The target is a cytoplasmic protein from Photorhabdus.

Target sequence: MRVISRTPFIEAQKRFPNERDAIQGVYLLLKSLNVKTPLELKQYFPSLDRFKYRARWWCIDIGGNNVRLLAFIEFSMGHCYIKHILSHTEYDKLTDYYRRNRA

Starting nanobody (VHH), numbered sequentially along the chain: EVQLVESGGGLVQPGRSLTLSCAASGFTLRDYLTGWYRQAPGKQRELVAAIFRKYILYADSVKGRFTISRDNAKNSIYLQMNSLRPEDTALYYCARDDDDDDEAPNLVWGQGTQVTVSS

Predicted complex (target, then binder):
Amino acid sequence: MRVISRTPFIEAQKRFPNERDAIQGVYLLLKSLNVKTPLELKQYFPSLDRFKYRARWWCIDIGGNNVRLLAFIEFSMGHCYIKHILSHTEYDKLTDYYRRNRA
Amino acid sequence: EVQLVESGGGLVQPGRSLTLSCAASGFTLRDYLTGWYRQAPGKQRELVAAIFRKYILYADSVKGRFTISRDNAKNSIYLQMNSLRPEDTALYYCARDDDDDDEAPNLVWGQGTQVTVSS
């Protein structure tokens, strides 16, 4: 897929050094995969799930439950726009914010 | 220059095992996402297993039966294939991701090794 961009992965590796190999591995794997549907992507990332509060936003767990990737994915074009790479705690706060501030 | 050479394919009966090998030259395997892909006749090439440093991933269809490994000293990756099924019949490729931030993936491929599972 076309992954926009590499920068969030670089910053996340600095913030989560114990998960560095997994974070870089997910970046490289998303970049190398040629998948066209959520079902195809899920066969490589079983944790793939929709983000409830934004259309076409998806989440993937990295390093078990320690780090979460949040992205906008246009499957028909094979484009992946990285929105956040967060700790579990930060992700919960982000979800709570979007629940309260639906627009 | 950058080369990947697969070996270890063959004809085997269902339920048997094979080990595929991929020798790399012109780059250090540890620093790149590398893996095994397969293509059955009339089908698209699919990722089977990938490795990057300590990160390992399998396609759901092979999980628990196949094991990818890397020997950094030999600059090689391996695919141990256990409990082989007729549907595992394919041409198996070793591949490396081309590290280009802004492009669609440009994988570097080996020539492939044939695995045929038939009774």

All structures and binding effects described here, however plausible, are computed predictions and not measurements.

## Variant 1: D100K + E103Y

Both substitutions replace acidic residues in the binder's CDR3. Asp100 has a backbone hydrogen bond with target Lys31, while Glu103 has no lasting contact. The variant is superior to the starting design by the score and becomes the incumbent. Lys100 only grazes Lys31, and Tyr103 lies against target Arg2. Either the new packing or reduced charge repulsion within this very acidic loop could explain the gain.

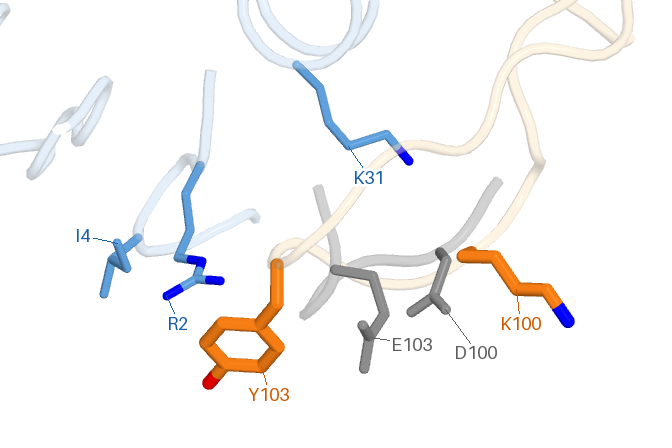
D100K + E103Y, with old side chains in gray, new ones in orange, and target Arg2, Ile4 and Lys31 in blue. Only one of the repeated predictions is pictured each time, with dashes for its possible hydrogen bonds; the description keeps to bonds found in a majority of the models.

## Variant 2: L33H + D97T

The binder's Leu33, in CDR1, rests on target Leu28 and Leu29, and Asp97 in CDR3 brushes target Leu28 and Ser32. By the score, the pair is far inferior to the incumbent and is dropped. No reliable binding pose emerges. A polar histidine may suit the two target leucines poorly, though the change at 97 could also be responsible.

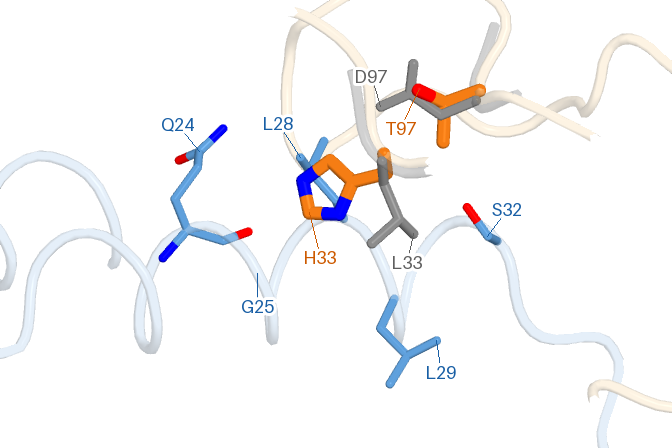
L33H + D97T laid onto the earlier pose, beside target Gln24, Gly25, Leu28, Leu29 and Ser32.

## Variant 3: Y55R

Tyr55 in CDR2 covers target Ala22, Gly25, Val26 and Leu29. Arginine here is far inferior by the score, so the incumbent stands. The binder can no longer be placed with confidence. These target residues form a nonpolar helix face, which probably offers nothing to compensate for burying a charge.

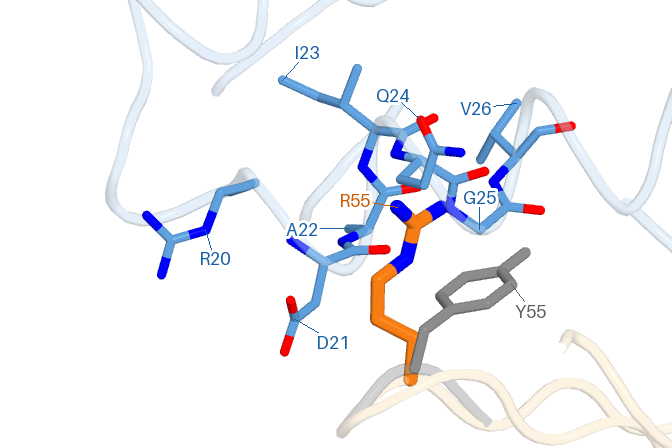
Y55R superimposed on the earlier pose, along target residues Arg20 to Val26.

## Variant 4: Y103D

This substitution returns an acid to CDR3 position 103, where tyrosine touches target Arg2. The variant is level with the incumbent by the score, and Tyr103 stays. Aspartate finds no stable partner on the target. The contact with Arg2 therefore seems dispensable, which cautions against crediting tyrosine alone for the gain in variant 1.

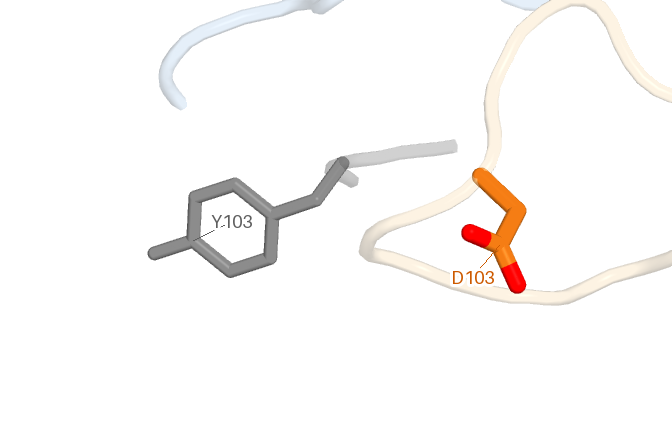
Y103D, with the old binder laid onto the new pose and no target residue near enough to draw.

## Variant 5: F52D + D102N

Phe52 in CDR2 lies over target Gln24, Gly25 and Leu28. Asp102 in CDR3 contacts target Arg6 and hydrogen-bonds to target Tyr27. The combination proves far inferior by the score and is discarded. Its pose is too uncertain to read contacts from. Trading a ring for a small acid beside Leu28 is a plausible cause, as is removing a negative charge near Arg6.

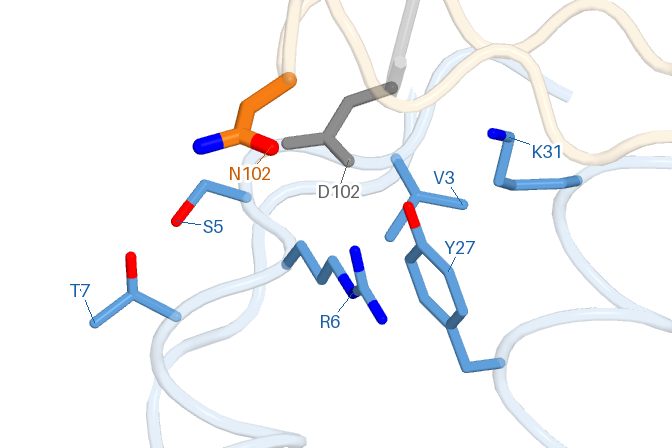
D102N among target Val3, Ser5, Arg6, Thr7, Tyr27 and Lys31.

## Variant 6: Y55N

A small, neutral amide replaces the CDR2 tyrosine that spans target Ala22, Gly25, Val26 and Leu29. The result is far inferior by the score, and Tyr55 remains. Again there is no dependable pose. Since asparagine is uncharged, the problem it shares with arginine is probably the loss of a broad nonpolar surface.

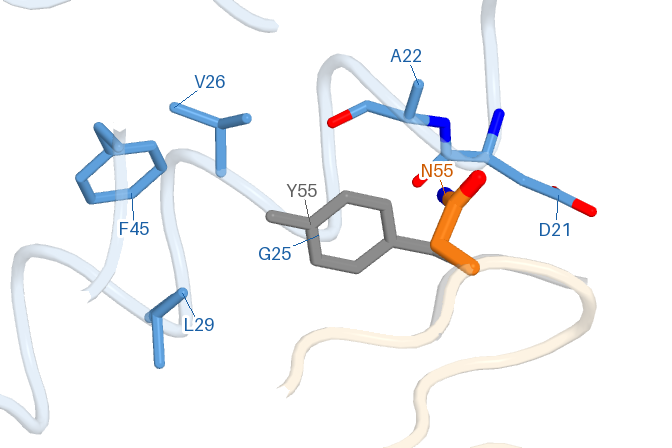
Y55N laid onto the earlier pose, facing target Asp21, Ala22, Gly25, Val26, Leu29 and Phe45.

## Variant 7: Y55S + D101I

The binder's Tyr55 sits on the same helix patch, while Asp101 in CDR3 only skims target Arg6, Tyr27 and Lys31. By the score this variant is far inferior, and neither substitution is kept. The modelled complex has no trustworthy arrangement. Losing the ring would fit the earlier results at 55, but a cost from Ile101 cannot be excluded.

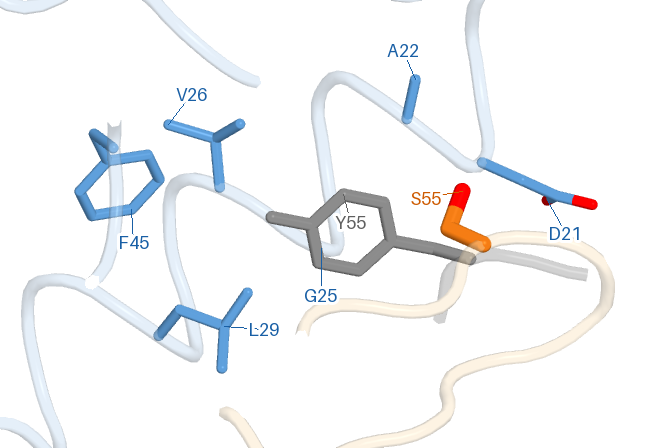
Y55S beside target Asp21, Ala22, Gly25, Val26, Leu29 and Phe45.

## Variant 8: Y55F

This CDR2 substitution removes the hydroxyl from Tyr55, which contacts target Ala22, Gly25, Val26 and Leu29. The variant is superior by the score and takes over as incumbent. Phe55 touches the same residues. Glycine's lack of a side chain leaves room for a flat ring against the helix, and the nonpolar surroundings probably favor a ring with no hydroxyl to pull out of water.

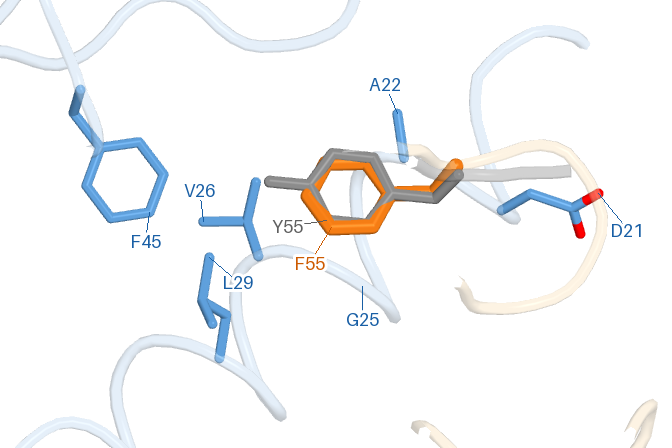
Y55F with target Asp21, Ala22, Gly25, Val26, Leu29 and Phe45.

## Variant 9: F52K

Lysine replaces the CDR2 phenylalanine that rests on target Gln24, Gly25 and Leu28. It is far inferior by the score, leaving the incumbent in place. No convincing pose is found. With the change at 52 now isolated, it seems that this site needs ring packing that a flexible, charged side chain cannot supply, which also fits variant 5.

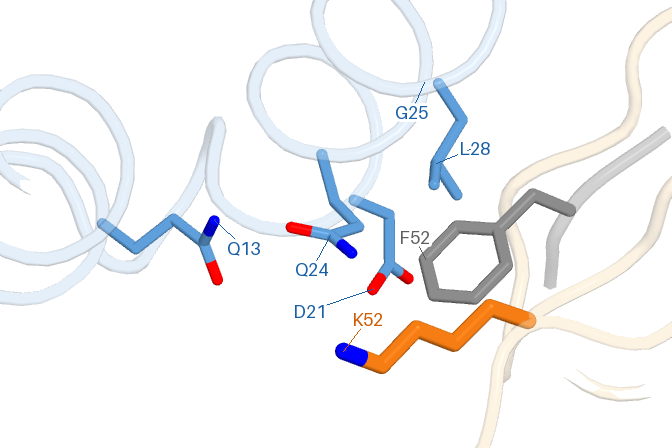
F52K near target Gln13, Asp21, Gln24, Gly25 and Leu28.

## Variant 10: R53N + D98F

Arg53 in CDR2 leans on target Asp21, and Asp98 in CDR3 has a backbone hydrogen bond with target Lys31. Together the substitutions are far inferior by the score and are set aside. The binder's placement becomes uncertain. Each change removes a charge complementary to a nearby target residue, so either or both may contribute.

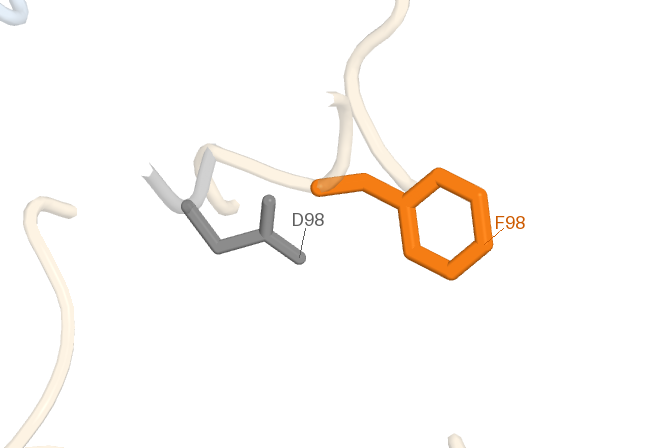
D98F laid onto the earlier pose, with no target residue close enough to show.

## Variant 11: F55L

Leucine, nonpolar and branched, replaces the CDR2 ring covering target Ala22, Gly25, Val26 and Leu29. By the score it is far inferior, so Phe55 stays. Leu55 reaches only Gly25. The binder's Lys54 also loses its contacts with target Asp21, and its Leu57 leaves target Phe45, although Arg53 gains a salt bridge to Asp21. Hydrophobicity alone appears insufficient: the ring's reach and flatness may seat the surrounding loop.

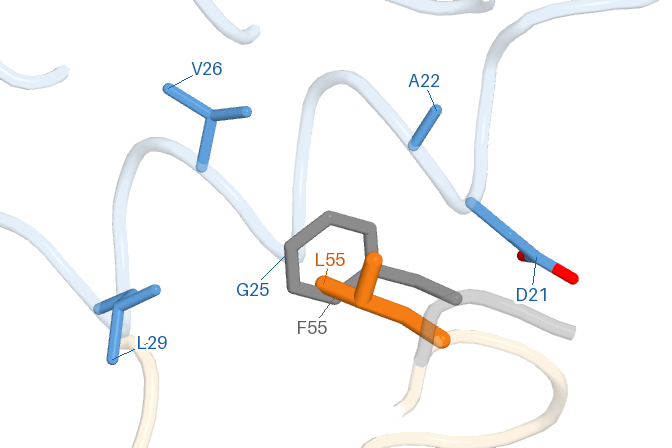
F55L opposite target Asp21, Ala22, Gly25, Val26 and Leu29.

## Variant 12: D102E

In the incumbent, Asp102 of CDR3 lies against target Arg6 and forms a salt bridge with it. Glutamate keeps the charge and adds a methylene. Superior by the score, this variant becomes the incumbent.

Glu102 still touches Arg6, but has a hydrogen bond to its backbone in place of the salt bridge, plus a backbone hydrogen bond with target Tyr27. The binder's Asp99 exchanges hydrogen bonds with target Arg6 and Gln24 for a salt bridge to target Lys31. Binder Pro105 also meets Lys31, while Asp98 loses its bond there. The extra reach probably lets the whole loop settle differently.

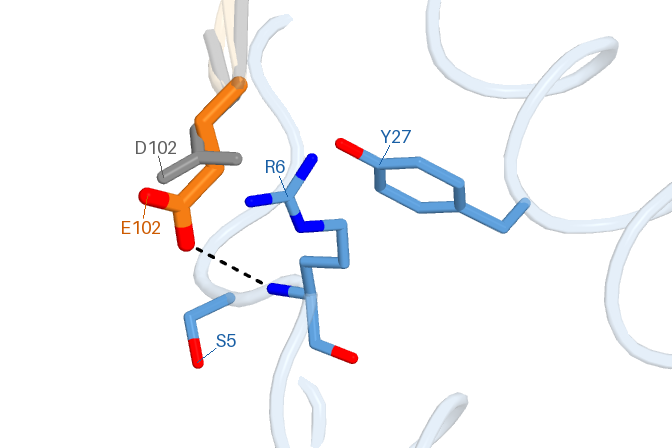
D102E beside target Ser5, Arg6 and Tyr27.

## Variant 13: F55M + P105Y

Phe55 in CDR2 covers the patch around target Gly25, and Pro105 in CDR3 touches target Lys31 and Ser32. The pair is far inferior by the score and is not carried forward. Tyr105 extends to target Leu33 and Asn34, and some contacts appear elsewhere, but Met55 retains only Gly25. As with F55L, binder Lys54 and Leu57 lose target Asp21 and Phe45, respectively. That resemblance points to the missing ring, without clearing Tyr105.

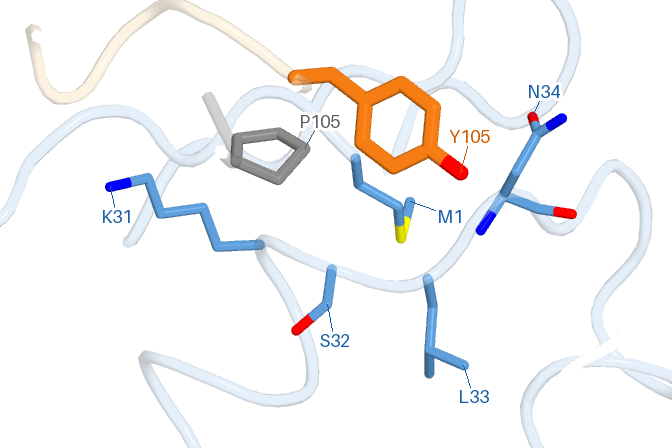
P105Y, with the old binder laid onto the new pose, near target Met1, Lys31, Ser32, Leu33 and Asn34.

## Variant 14: L33F

The binder's CDR1 leucine, which contacts target Leu28 and Leu29, becomes a larger aromatic residue. The two designs are comparable by the score, and the incumbent is retained. Phe33 touches the same leucines. Binder Asp99 and Tyr103 gain hydrogen bonds to target Gln24 and Val3, respectively, while Leu57 loses target Phe45, so the changes may offset one another.

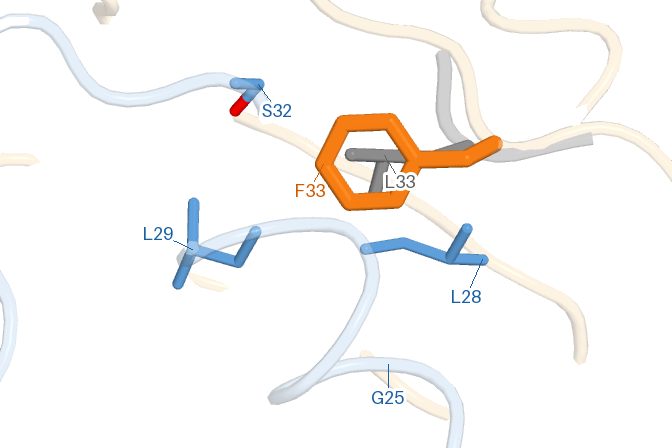
L33F against target Gly25, Leu28, Leu29 and Ser32.

## Variant 15: K54S + P105A

Lys54 in CDR2 touches target Asp21 and has a backbone hydrogen bond with it. Pro105 in CDR3 rests on target Lys31 and Ser32. The variant is superior by the score, and both substitutions enter the incumbent. Ser54 keeps the old contacts and adds a hydrogen bond to Asp21. Ala105 preserves proline's contacts, and the backbone of binder Tyr103 now pairs with that of target Val3. The serine's bond or a less constrained CDR3 could account for the gain, but their effects are not separated.

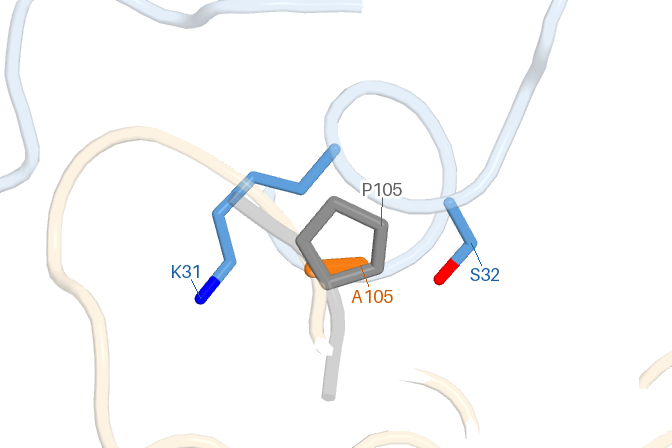
P105A next to target Lys31 and Ser32.

## Variant 16: R30Y + F52Y

Arg30 in CDR1 has no persistent target contact, while Phe52 in CDR2 meets target Gln24 and Leu28. By the score little changes, and the incumbent stays. Tyr30 likewise finds no partner, and Tyr52 keeps the phenylalanine's contacts. Position 30 seems to lie outside the interface, and the ring at 52 presumably does the same job as before.

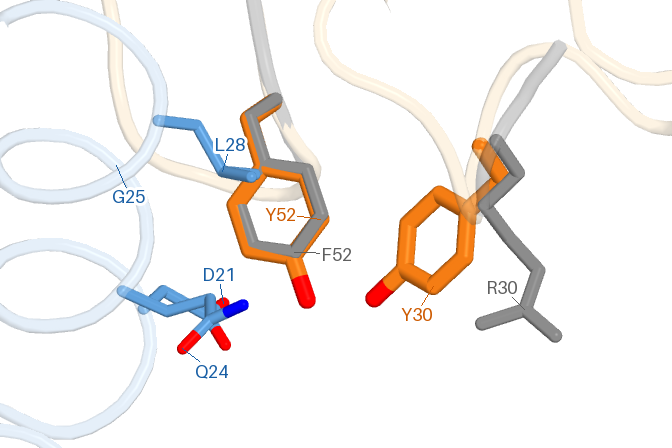
R30Y + F52Y, with target Asp21, Gln24, Gly25 and Leu28.

## Variant 17: L33F + F52Y

Binder Leu33 in CDR1 and Phe52 in CDR2 share target Leu28, and also touch target Leu29 and Gln24, respectively. The variant is on a par with the incumbent by the score and is not adopted. Both new rings keep those contacts, while binder Leu57 again loses target Phe45. The added bulk seems to be accommodated without benefit.

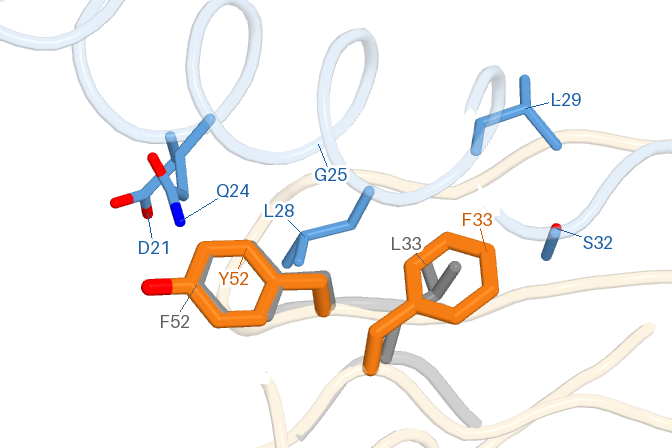
L33F + F52Y along target Asp21, Gln24, Gly25, Leu28, Leu29 and Ser32.

## Variant 18: F52Y

Here the only change is a hydroxyl on the CDR2 ring that contacts target Gln24 and Leu28. The outcome is about even by the score, so Phe52 is kept. Tyr52 holds both contacts and also touches target Gly25. Unlike position 55, this site appears indifferent to the hydroxyl.

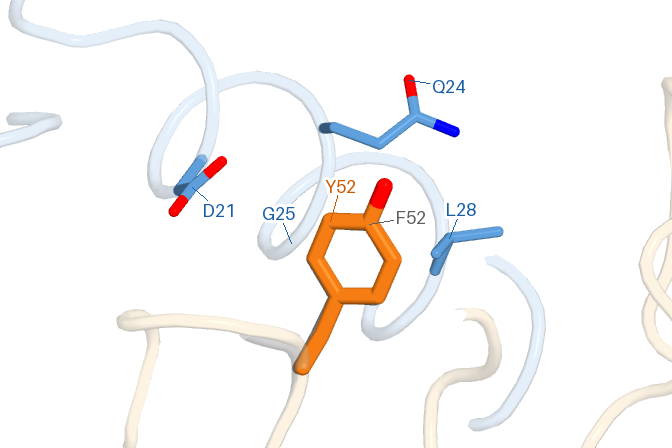
F52Y beside target Asp21, Gln24, Gly25 and Leu28.

## Variant 19: A104V

Ala104 in CDR3 makes only glancing contact with target Met1 and Lys31. Valine is roughly equivalent by the score, and the incumbent holds. Val104 lies against target Arg2, but as variant 4 suggests, packing on that residue seems to matter little.

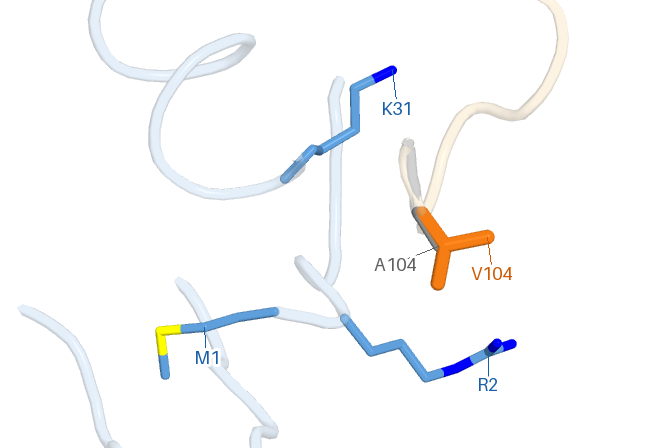
A104V near target Met1, Arg2 and Lys31.

## The resulting design

The best design is variant 15, which carries K54S + Y55F + D100K + D102E + E103Y + P105A. It is far superior to the starting design by the score, and its interface is predicted with confidence.

Final sequence: EVQLVESGGGLVQPGRSLTLSCAASGFTLRDYLTGWYRQAPGKQRELVAAIFRSFILYADSVKGRFTISRDNAKNSIYLQMNSLRPEDTALYYCARDDDKDEYAANLVWGQGTQVTVSS

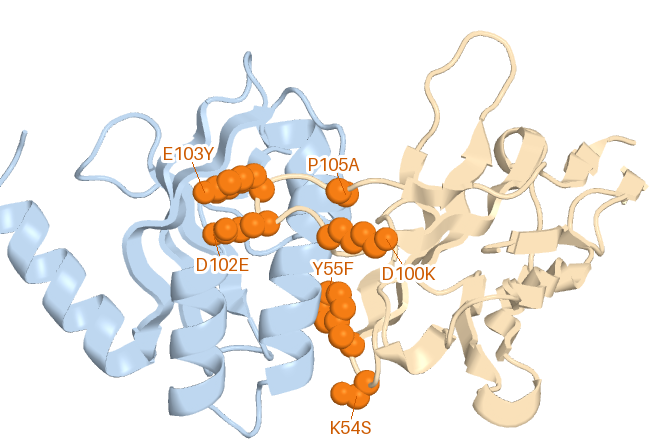
The whole final complex, with the target in pale blue, the binder in pale orange and the side chains that differ from the start as orange spheres.

## What this target wants

The predictions favor aromatic rings from CDR2 on the target helix around Gly25. Binder position 55 does best with phenylalanine, followed by tyrosine, while position 52 accepts either. Beside them, binder position 33 takes leucine or phenylalanine against target Leu28 and Leu29. Binder Leu47, Leu57, Ala59 and Asp60 extend the interface over target Gln43, Tyr44 and Phe45, though no variant tests them.

Around this core, the favored contacts are largely polar. Binder Arg53 and Ser54 face target Asp21, Asp97 and Asp99 form salt bridges with target Lys31, and glutamate is preferred to aspartate at 102, near target Arg6 and Tyr27. Ser54 with Ala105, and Lys100 with Tyr103, are supported only as pairs.

The predictions argue against charged or small polar residues in place of the core rings, and against even leucine at 55. Met55, His33, Thr97, Asn53 and Phe98 also warrant caution, although each appears only alongside another substitution. Extra bulk at 33 or 104 brings no predicted gain in binding, so preserving the rings at 52 and 55 comes first.